The residue that gives this site its character is a tryptophan sitting in a loop, beside a groove lined with greasy side chains from the neighboring helices. Charged residues ring that groove, so a binder has to offer oily surface in the middle and well-placed polar groups at the rim. The target is a carrier domain-containing protein from an Anaerolineae bacterium, possibly just one domain of it, and the binder is a nanobody. Everything said here about structure and binding is computed, not measured, and whether any of these designs really binds is unknown.

Target sequence: MPASPLLSLDDFCRLIANELQLDLGAVRPEARFVEDLLVDSIRMVDLLLRLEEMQITFPIEAMWDVKTVEDAYRAYMQGASAGGQAPAEARAG

Starting nanobody: QVQLVESGGGLVQPGGSLRLSCVASGFTLSNYVVNWFRQAPGKEREFVAGVIVFIGRTYYADSVKGRFTVSRDDAKNTVYLQMNSLKPEDTGVYYCKRILFGSDDSLWGQGTQVTVSS

This is the structural model for those sequences.
């Protein structure tokens, strides 16, 4: 369980909009990160790393299926209830 | 043409090792996530391990942590799965999958058979 209360969907969307520097009105639950919000895969990785710094983590299997904001929220909720794993440390090539 | 091709599977005794390769052609792996999955007979595909190729960050299922290692060779456009201390439970067809994080864009390889049997 996270140390703080669970974020609501509205608060989660607000957090995403802030971290991606997007208008809150554009960051609706059904919006697709890449196709609708035009967030490229590198920015998606950066977002993941920033959220991890905030102690917001996702189950490994669920994070790779994320396409919309609500997908990300469902993965967040799944991790909060199941005590999701932290990602393995990155290895320099 | 864009494809992933797995190789390196085979028959091995328990406690043995194998190294699988996932070779990309028609595109460069650097912007993608590459995950390994496996499928035992009568079961669904399950996540095994993966790497965010751009930054080299790796992830592992609990069942393989400490035994399997993902690595990459950018010059060969290849991701590897080193499998050590193999168990009969590791038997299955192993697939690599390319994912563009945050989108529907994904691609599966054809699979390579790993059989761990005494």
């Amino acid at each position: 369980m996270p140390a703080s209360p669970l974020l609501s969907l509205d608060d989660f969307c607000r957090l995403i909009a802030n971290e991606l520097q997007l208008d809150l009105g554009a960051v609706r639950p059904e919006a697709r990160f890449v196709e609708d919000l035009l967030v490229d895969s590198i920015r998606m990785v950066d977002l993941l790393l920033r959220l991890e710094e905030m102690q917001i983590t996702f189950p490994i299997e669920a994070m790779w299926d994320v396409k919309t904001v609500e997908d990300a929220y469902r993965a967040y909720m799944q991790g909060a209830s199941a005590g999701g794993q932290a990602p393995a440390e990155a290895r320099a090539g | 043409q864009v494809q992933l091709v797995e190789s390196g599977g085979g028959l091995v005794q328990p406690g043995g090792s194998l190294r699988l390769s996932c070779v990309a052609s028609g595109f460069t792996l650097s912007n993608y996530v590459v995950n390994w999955f496996r499928q035992a007979p009568g079961k669904e595909r399950e996540f095994v391990a993966g790497v965010i190729v751009f930054i080299g960050r790796t992830y592992y299922a609990d069942s393989v942590k400490g035994r399997f290692t993902v690595s990459r060779d950018d010059a060969k456009n290849t991701v590897y799965l080193q499998m050590n201390s193999l168990k009969p439970e590791d038997t299955g067809v192993y697939y690599c999958k390319r994912i563009l994080f945050g989108s529907d864009d994904s691609l599966w390889g054809q699979g390579t058979q790993v059989t761990v049997s005494s």

Numbering simply counts along each chain, so the nanobody positions are not in an antibody numbering scheme. The tryptophan is the target's W64. In the starting model, the nanobody touches it with V33 from CDR1, I52 and Y59 from CDR2, and I99 and F101 from CDR3. F101 is the centerpiece, also reaching the target's M44, V45, L48 and M63. At the rim, the nanobody's R57 forms a salt bridge with the target's E52, S103 sits against V34, and D104 lies between K67, which suits its charge, and E35, which doesn't. Each trial below changes the best design so far.

Trial 1 is F54→Q, in CDR2. The modelled interface improves, and Q54 is carried forward. The old phenylalanine touches only the target's I42, while the glutamine touches I42 and V45, and neighboring I55 picks up V45 too. In exchange, F47 lets go of E61 and the backbone of F101 loses its hydrogen bond to S41. A plausible reading is that a flexible, slimmer chain lets this loop sit closer to the helix.

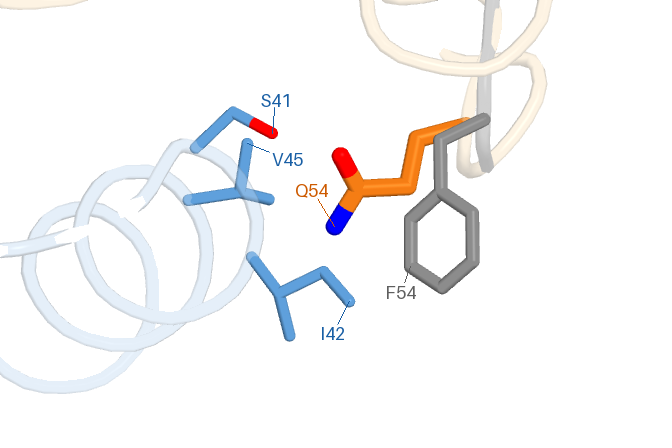
F54→Q near the target's S41, I42 and V45, with the old side chain in gray, the new one in orange and the target's residues in blue. These views use one predicted model apiece and draw its polar contacts as dashes; the text counts only contacts that most of the models share.

Trial 2 pairs Q54→E with S103→W. Computed binding goes down sharply, so the best design so far stays as it was. Q54 had been resting on I42 and V45, and S103 on V34 with a hydrogen bond to E35. With both mutations in place, the model no longer settles on a reliable placement, so there are no new contacts to interpret. Bulk at 103 and negative charge at 54 are both suspects, and this pair can't separate them.

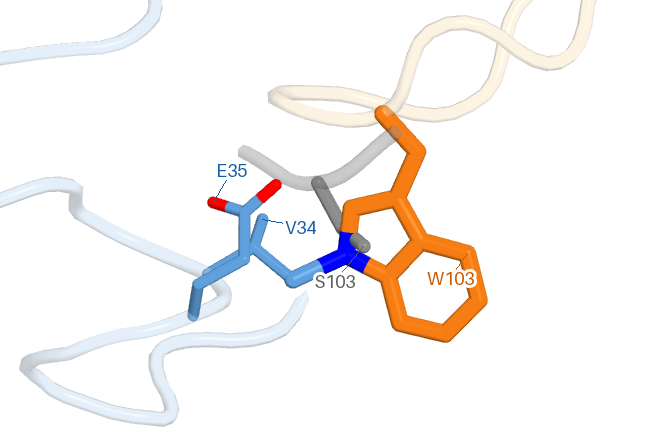
S103→W near the target's V34 and E35.

Trial 3 pairs V33→S with Q54→F. The modelled interaction gets weaker, and neither mutation is kept. Position 54 is back to phenylalanine and again touches I42 without V45, which matches the comparison in trial 1. S33 still touches W64, though with a smaller and more polar side chain than valine's. L100 gains V34 and the backbone of G102 pairs with that of the target's F33, yet these gains don't rescue the design. How much of the loss belongs to V33→S is left open.

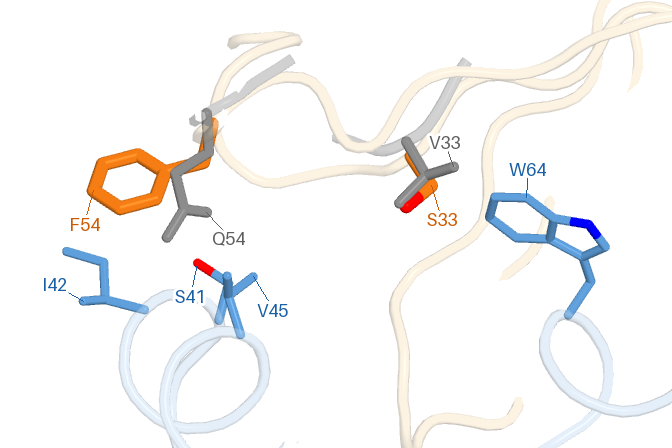
V33→S and Q54→F near the target's S41, I42, V45 and W64.

Trial 4 is R57→S, at the CDR2 edge of the interface. The modelled interface deteriorates, and R57 stays. The arginine holds a salt bridge with the target's E52, whereas the serine makes no lasting contact with the target at all. The likely reason is simple: serine is too short and has no charge to offer that glutamate.

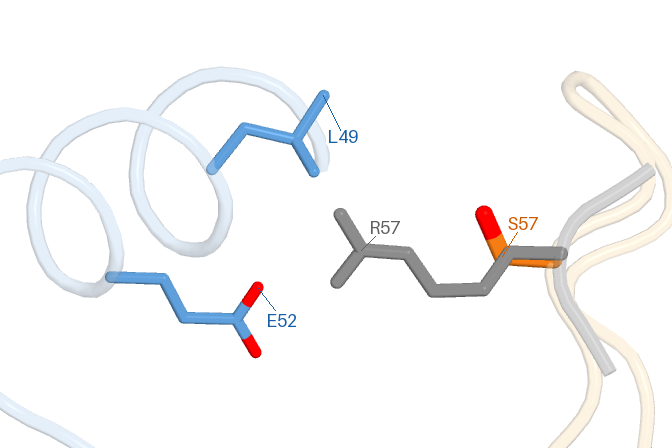
R57→S near the target's L49 and E52.

Trial 5 is Q54→R. Computed binding stays about level, so Q54 remains in the best design so far. The arginine keeps I42 but gives up V45. Losing that contact costs little here, which suggests that position 54 tolerates a long polar chain, even a positively charged one.

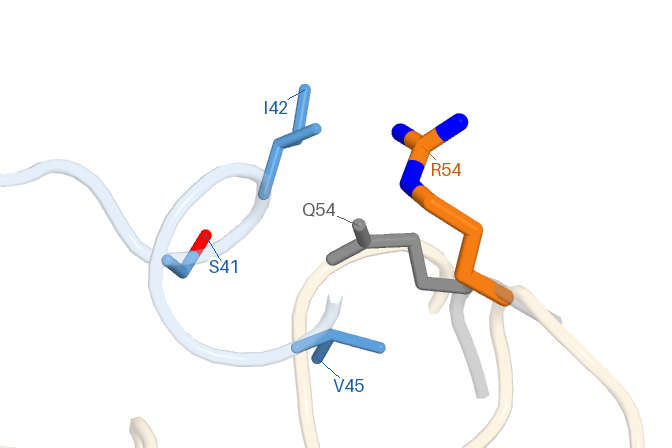
Q54→R near the target's S41, I42 and V45.

Trial 6 is L100→I, in CDR3. The modelled interaction gets weaker, and L100 is retained. On paper this is a tiny mutation, since both side chains are oily and equal in size. L100 only grazes the target's S41, and I100 loses even that. So slight a contact hardly accounts for the drop; isoleucine's branching next to the backbone may suit this loop less well, but the contacts don't show it.

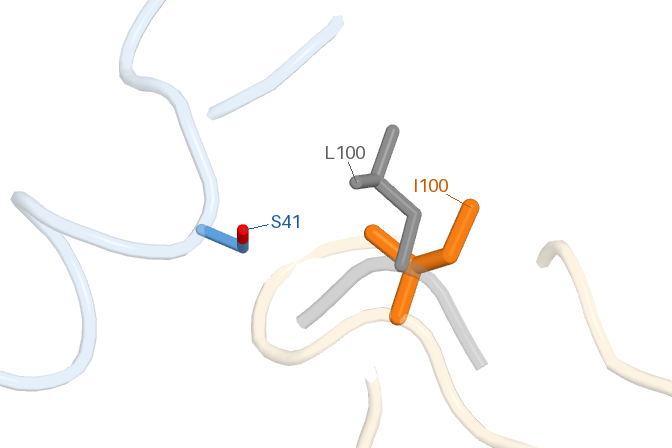
L100→I near the target's S41.

Trial 7 is S103→I. Computed binding falls steeply, and S103 stays. Here the position is tested alone: the serine touches V34 and hydrogen-bonds to E35, while the isoleucine variant has no placement the model can trust. Isoleucine is bulkier and can't form a side-chain hydrogen bond, so it probably suits the spot beside the target's glutamate badly.

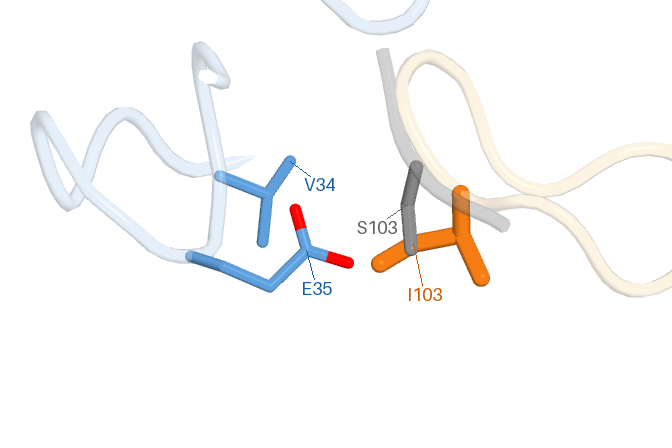
S103→I near the target's V34 and E35.

Trial 8 is I52→L, in CDR2. The modelled interface is essentially unchanged, and I52 is kept. The isoleucine touches both V45 and W64, and the leucine holds on to V45 alone. An oily side chain of the same size seems to be enough here, even with one contact fewer to the tryptophan.

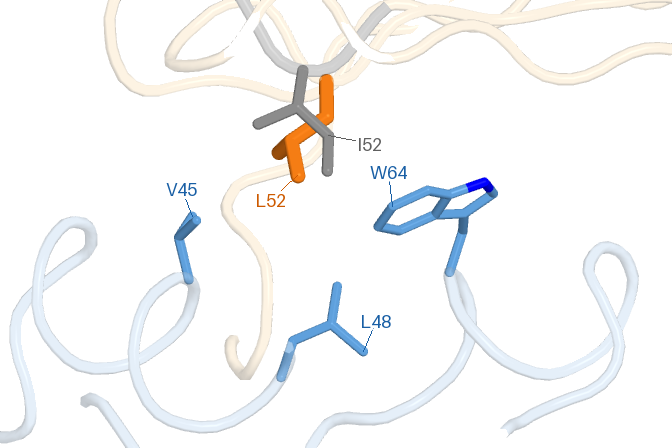
I52→L near the target's V45, L48 and W64.

Trial 9 pairs S103→P with D104→Q. The modelled interaction weakens drastically, and both original residues stay. S103 had its contact with V34 and its hydrogen bond to E35. D104 had a salt bridge with K67, despite sitting near the like-charged E35. The double mutant gives no dependable pose. Proline can't supply the serine's hydroxyl and glutamine can't supply the aspartate's charge, but the two effects aren't separated.

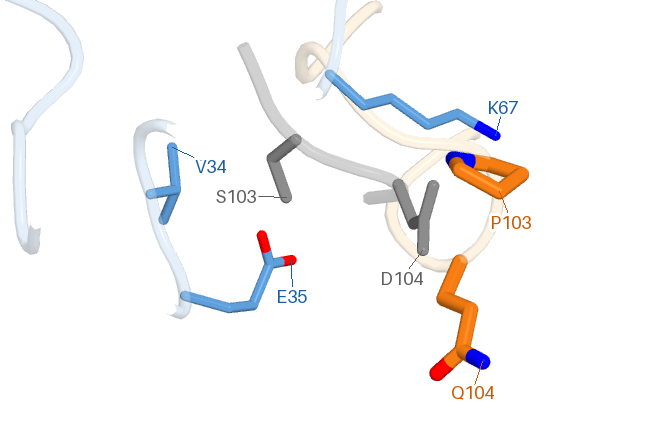
S103→P and D104→Q near the target's V34, E35 and K67, with the variant laid onto the earlier design's pose.

Trial 10 pairs F101→S with D104→S. Computed binding drops a long way, and the best design so far is unchanged. F101 fills the greasy groove, touching M44, V45, L48, M63 and W64, and D104 holds its salt bridge with K67. Serine offers neither the aromatic bulk nor the charge, and the model can't place the variant with any certainty. Either loss could matter, and the trial doesn't divide the blame.

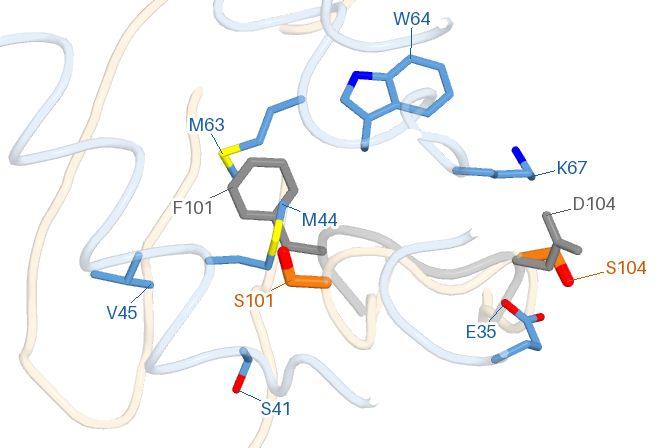
F101→S and D104→S near the target's E35, S41, M44, V45, M63, W64 and K67.

Trial 11 pairs Q54→R with F101→Y. The modelled interface deteriorates, and neither mutation is carried forward. Since Q54→R alone made little difference in trial 5, the tyrosine is the likelier source of the loss, unless the two interact. Y101 keeps M44, L48, M63 and W64, drops V45, and gains V66 plus a side-chain hydrogen bond to the backbone of M63. Those gains evidently don't pay for whatever is lost, and the contacts alone don't say why.

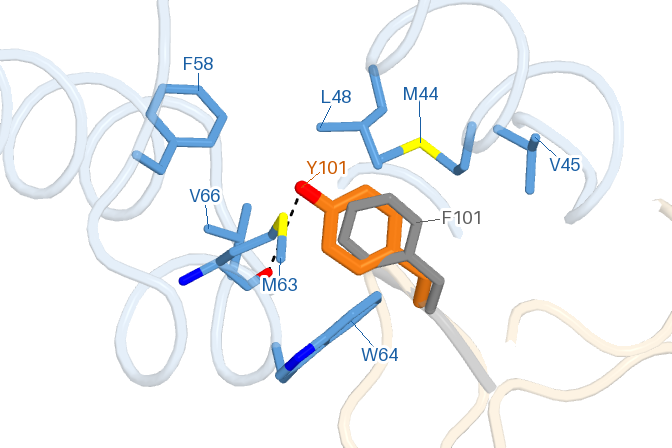
F101→Y near the target's M44, V45, L48, F58, M63, W64 and V66.

Trial 12 pairs I52→W with Q54→V. Computed binding barely moves, and the existing pair stays. W52 trades the target's W64 for L48 and M63 while keeping V45, and V54 only brushes V45. Around them, L100 gains V34, G102 gains a backbone pairing with F33, and F101 swaps L48 for V66. Gains and losses seem to cancel, so CDR2 looks adaptable, though an opposing pair of effects could be hiding here.

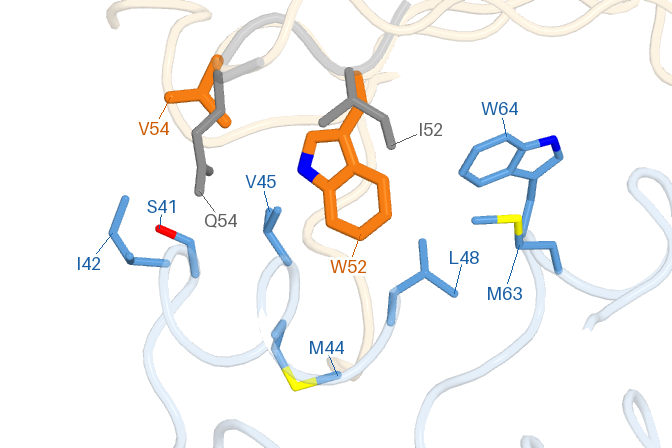
I52→W and Q54→V near the target's S41, I42, M44, V45, L48, M63 and W64.

Trial 13 pairs F101→N with S103→D. The modelled interaction becomes far weaker, and both original residues remain. Asparagine is polar and small where F101 had been covering five mostly oily target residues. Aspartate is close to serine in size, but it brings a negative charge toward E35. Again no trustworthy pose emerges, and the shares of the two mutations can't be told apart.

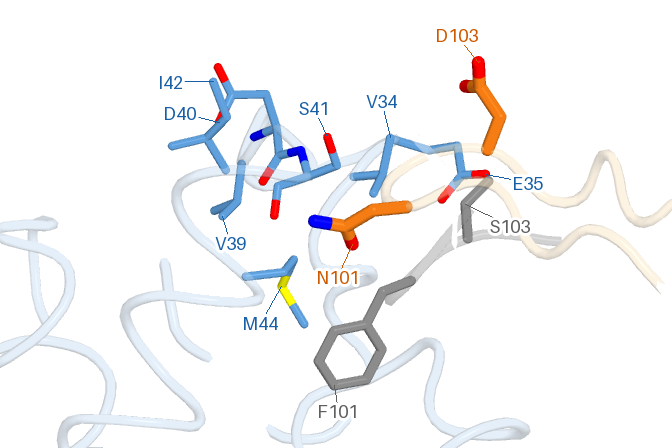
F101→N and S103→D near the target's V34, E35, V39, D40, S41, I42 and M44, with the variant laid onto the earlier design's pose.

Trial 14 pairs V33→W with F101→W. The modelled interface improves greatly, and both tryptophans join the best design so far. V33 had touched only W64; W33 reaches L48, M63 and W64. W101 keeps M44 and L48, adds F58 and V66, and hydrogen-bonds through its side chain to the backbone of M63, while giving up its packing against V45, M63 and W64. L100 gains V34 and the backbone of G102 pairs with that of F33, but I52 loses W64 and D104 loses its packing on K67. Two large aromatic surfaces probably fill the greasy groove better, though the credit belongs to the pair.

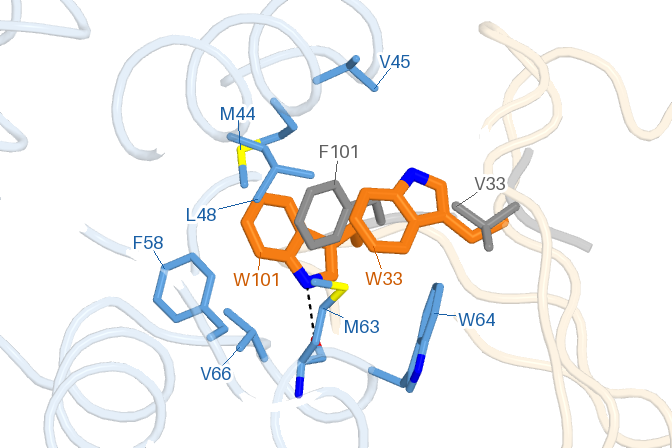
V33→W and F101→W near the target's M44, V45, L48, F58, M63, W64 and V66.

Trial 15 is D105→K, late in CDR3. Computed binding goes down, and D105 stays. This one is a surprise on charge alone, since a lysine near the target's E35 ought to be welcome. Both the old and the new side chain only skim E35, so the contacts don't explain the result.

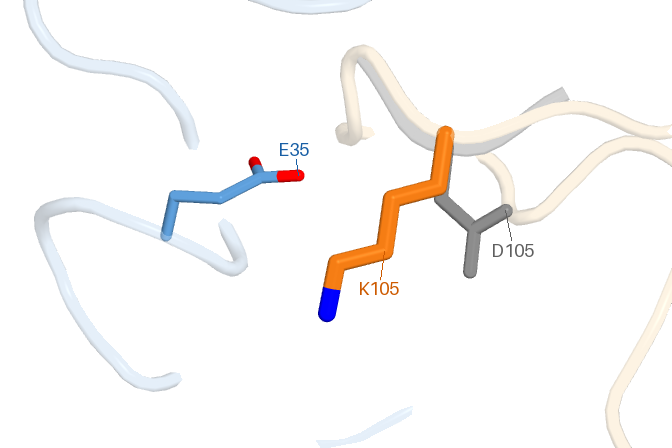
D105→K near the target's E35.

Trial 16 pairs R57→P with S103→M. The modelled interaction is much weaker, and neither mutation is kept. R57 loses its chance to pair with E52, because proline has no charge, and S103 gives way to a longer, oily chain beside V34 and E35. The model finds no reliable arrangement. Earlier single mutations at each position were also unfavorable, but the split within this pair is unknown.

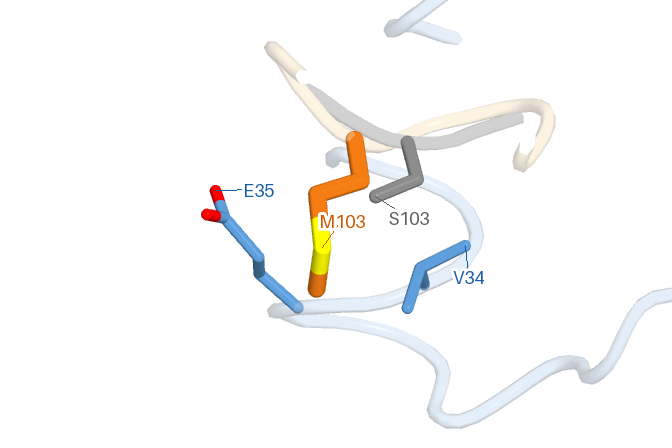
S103→M near the target's V34 and E35.

Trial 17 pairs W101→I with G102→Y. The modelled interface deteriorates badly, and W101 and G102 stay. I101 merely grazes M44, losing L48, F58, V66 and the hydrogen bond to the backbone of M63. Y102 does make new side-chain contacts, with F33, M44, M63 and V66, but of the backbone pairings G102 had with F33, V34 and V66, only the last survives. S103 also loses its hydrogen bond to E35. Isoleucine is probably too small to replace the tryptophan, although the tyrosine may share the blame.

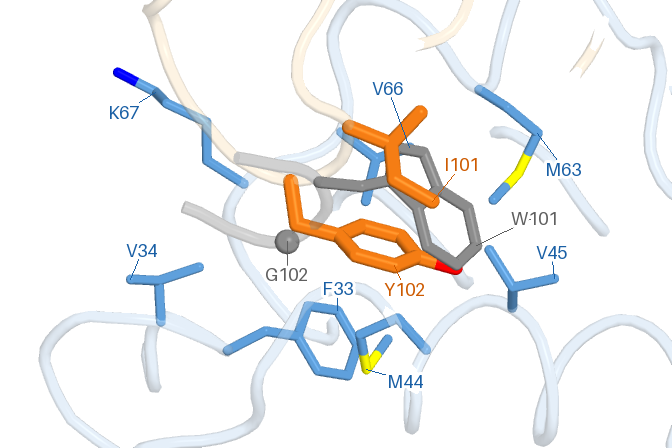
W101→I and G102→Y near the target's F33, V34, M44, V45, M63, V66 and K67.

Trial 18 pairs N35→M, in CDR1, with Q54→M, in CDR2. Computed binding goes up, and both methionines enter the best design so far. N35 had scarcely reached W64, and M35 now rests against it. M54 keeps I42 and V45 and adds S41. Long, flexible, oily side chains plausibly suit both places, but the gain can't be assigned to either one.

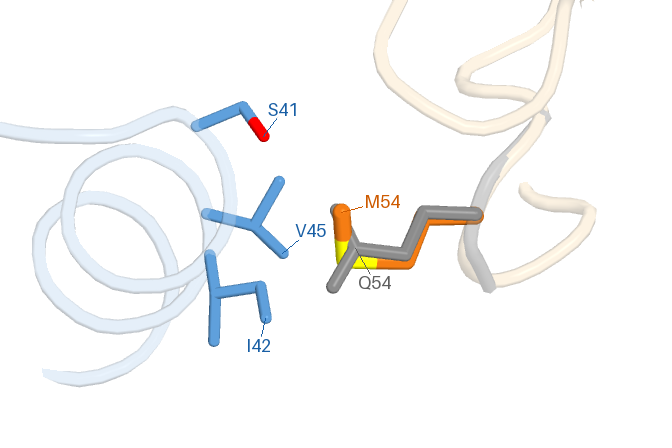
Q54→M near the target's S41, I42 and V45.

Trial 19 pairs W33→L with D104→Y. The modelled interaction gets much weaker, and the best design so far stands. L33 gives up L48 and M63 and only skims W64. Y104 touches R32 and K67 and keeps the backbone hydrogen bond to E35, but the salt bridge between D104 and R32 is gone. A smaller side chain at 33 and a missing charge at 104 are both reasonable causes, and they remain tangled together.

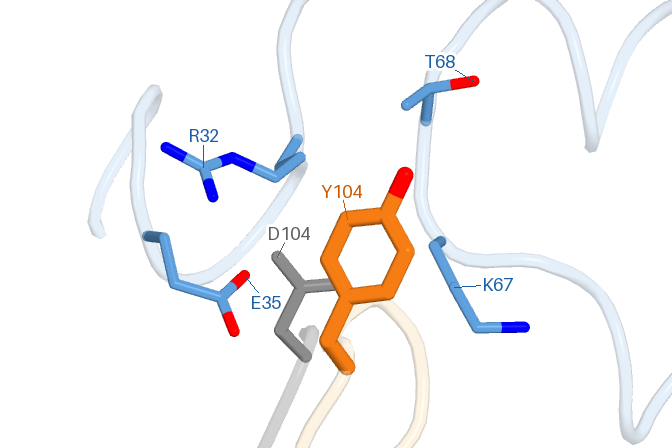
D104→Y near the target's R32, E35, K67 and T68.

The overall best is therefore the design from trial 18, which carries V33→W, N35→M, F54→M and F101→W relative to the start. Its interface is predicted with confidence, and its computed binding is far stronger than the starting design's.

Final nanobody: QVQLVESGGGLVQPGGSLRLSCVASGFTLSNYWVMWFRQAPGKEREFVAGVIVMIGRTYYADSVKGRFTVSRDDAKNTVYLQMNSLKPEDTGVYYCKRILWGSDDSLWGQGTQVTVSS

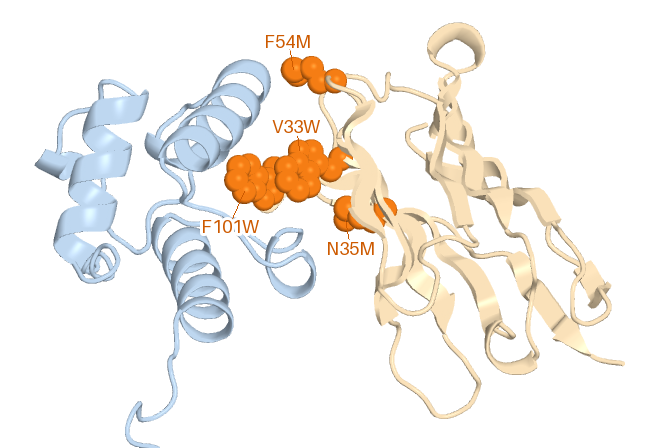
The whole final complex, with the target in pale blue, the binder in pale orange and the side chains that differ from the start as orange spheres.

What the predictions favor, then, is a greasy center with a carefully kept polar rim. The nanobody's positions 33 and 101 carry the center, and large aromatics look best there: the two tryptophans together bring the biggest gain, covering the target's M44, L48, F58, M63 and V66. Small or polar replacements at 101 all appear in designs that do much worse, always with a partner mutation. Tyrosine at 101 also appears in a weaker design, so aromaticity alone isn't enough. Positions 35 and 54 seem to like methionine, against W64 and against S41, I42 and V45, though that rests on one paired trial. Position 54 also accepts glutamine or arginine, and 52 is forgiving among oily side chains.

At the rim, the predictions favor an arginine at 57 to meet E52, and a serine at 103 beside V34 and E35. Every replacement tried at 103, whether bulky, oily, rigid or acidic, goes with a large predicted loss, and isoleucine shows it alone. Keeping D104 is sensible, as it can pair with the target's R32 or K67, but it was never tested by itself. L100 and D105 are also better left alone, even though their contacts don't say why. The things to avoid are shrinking the aromatic core, crowding S103, and giving up the charge that faces E52.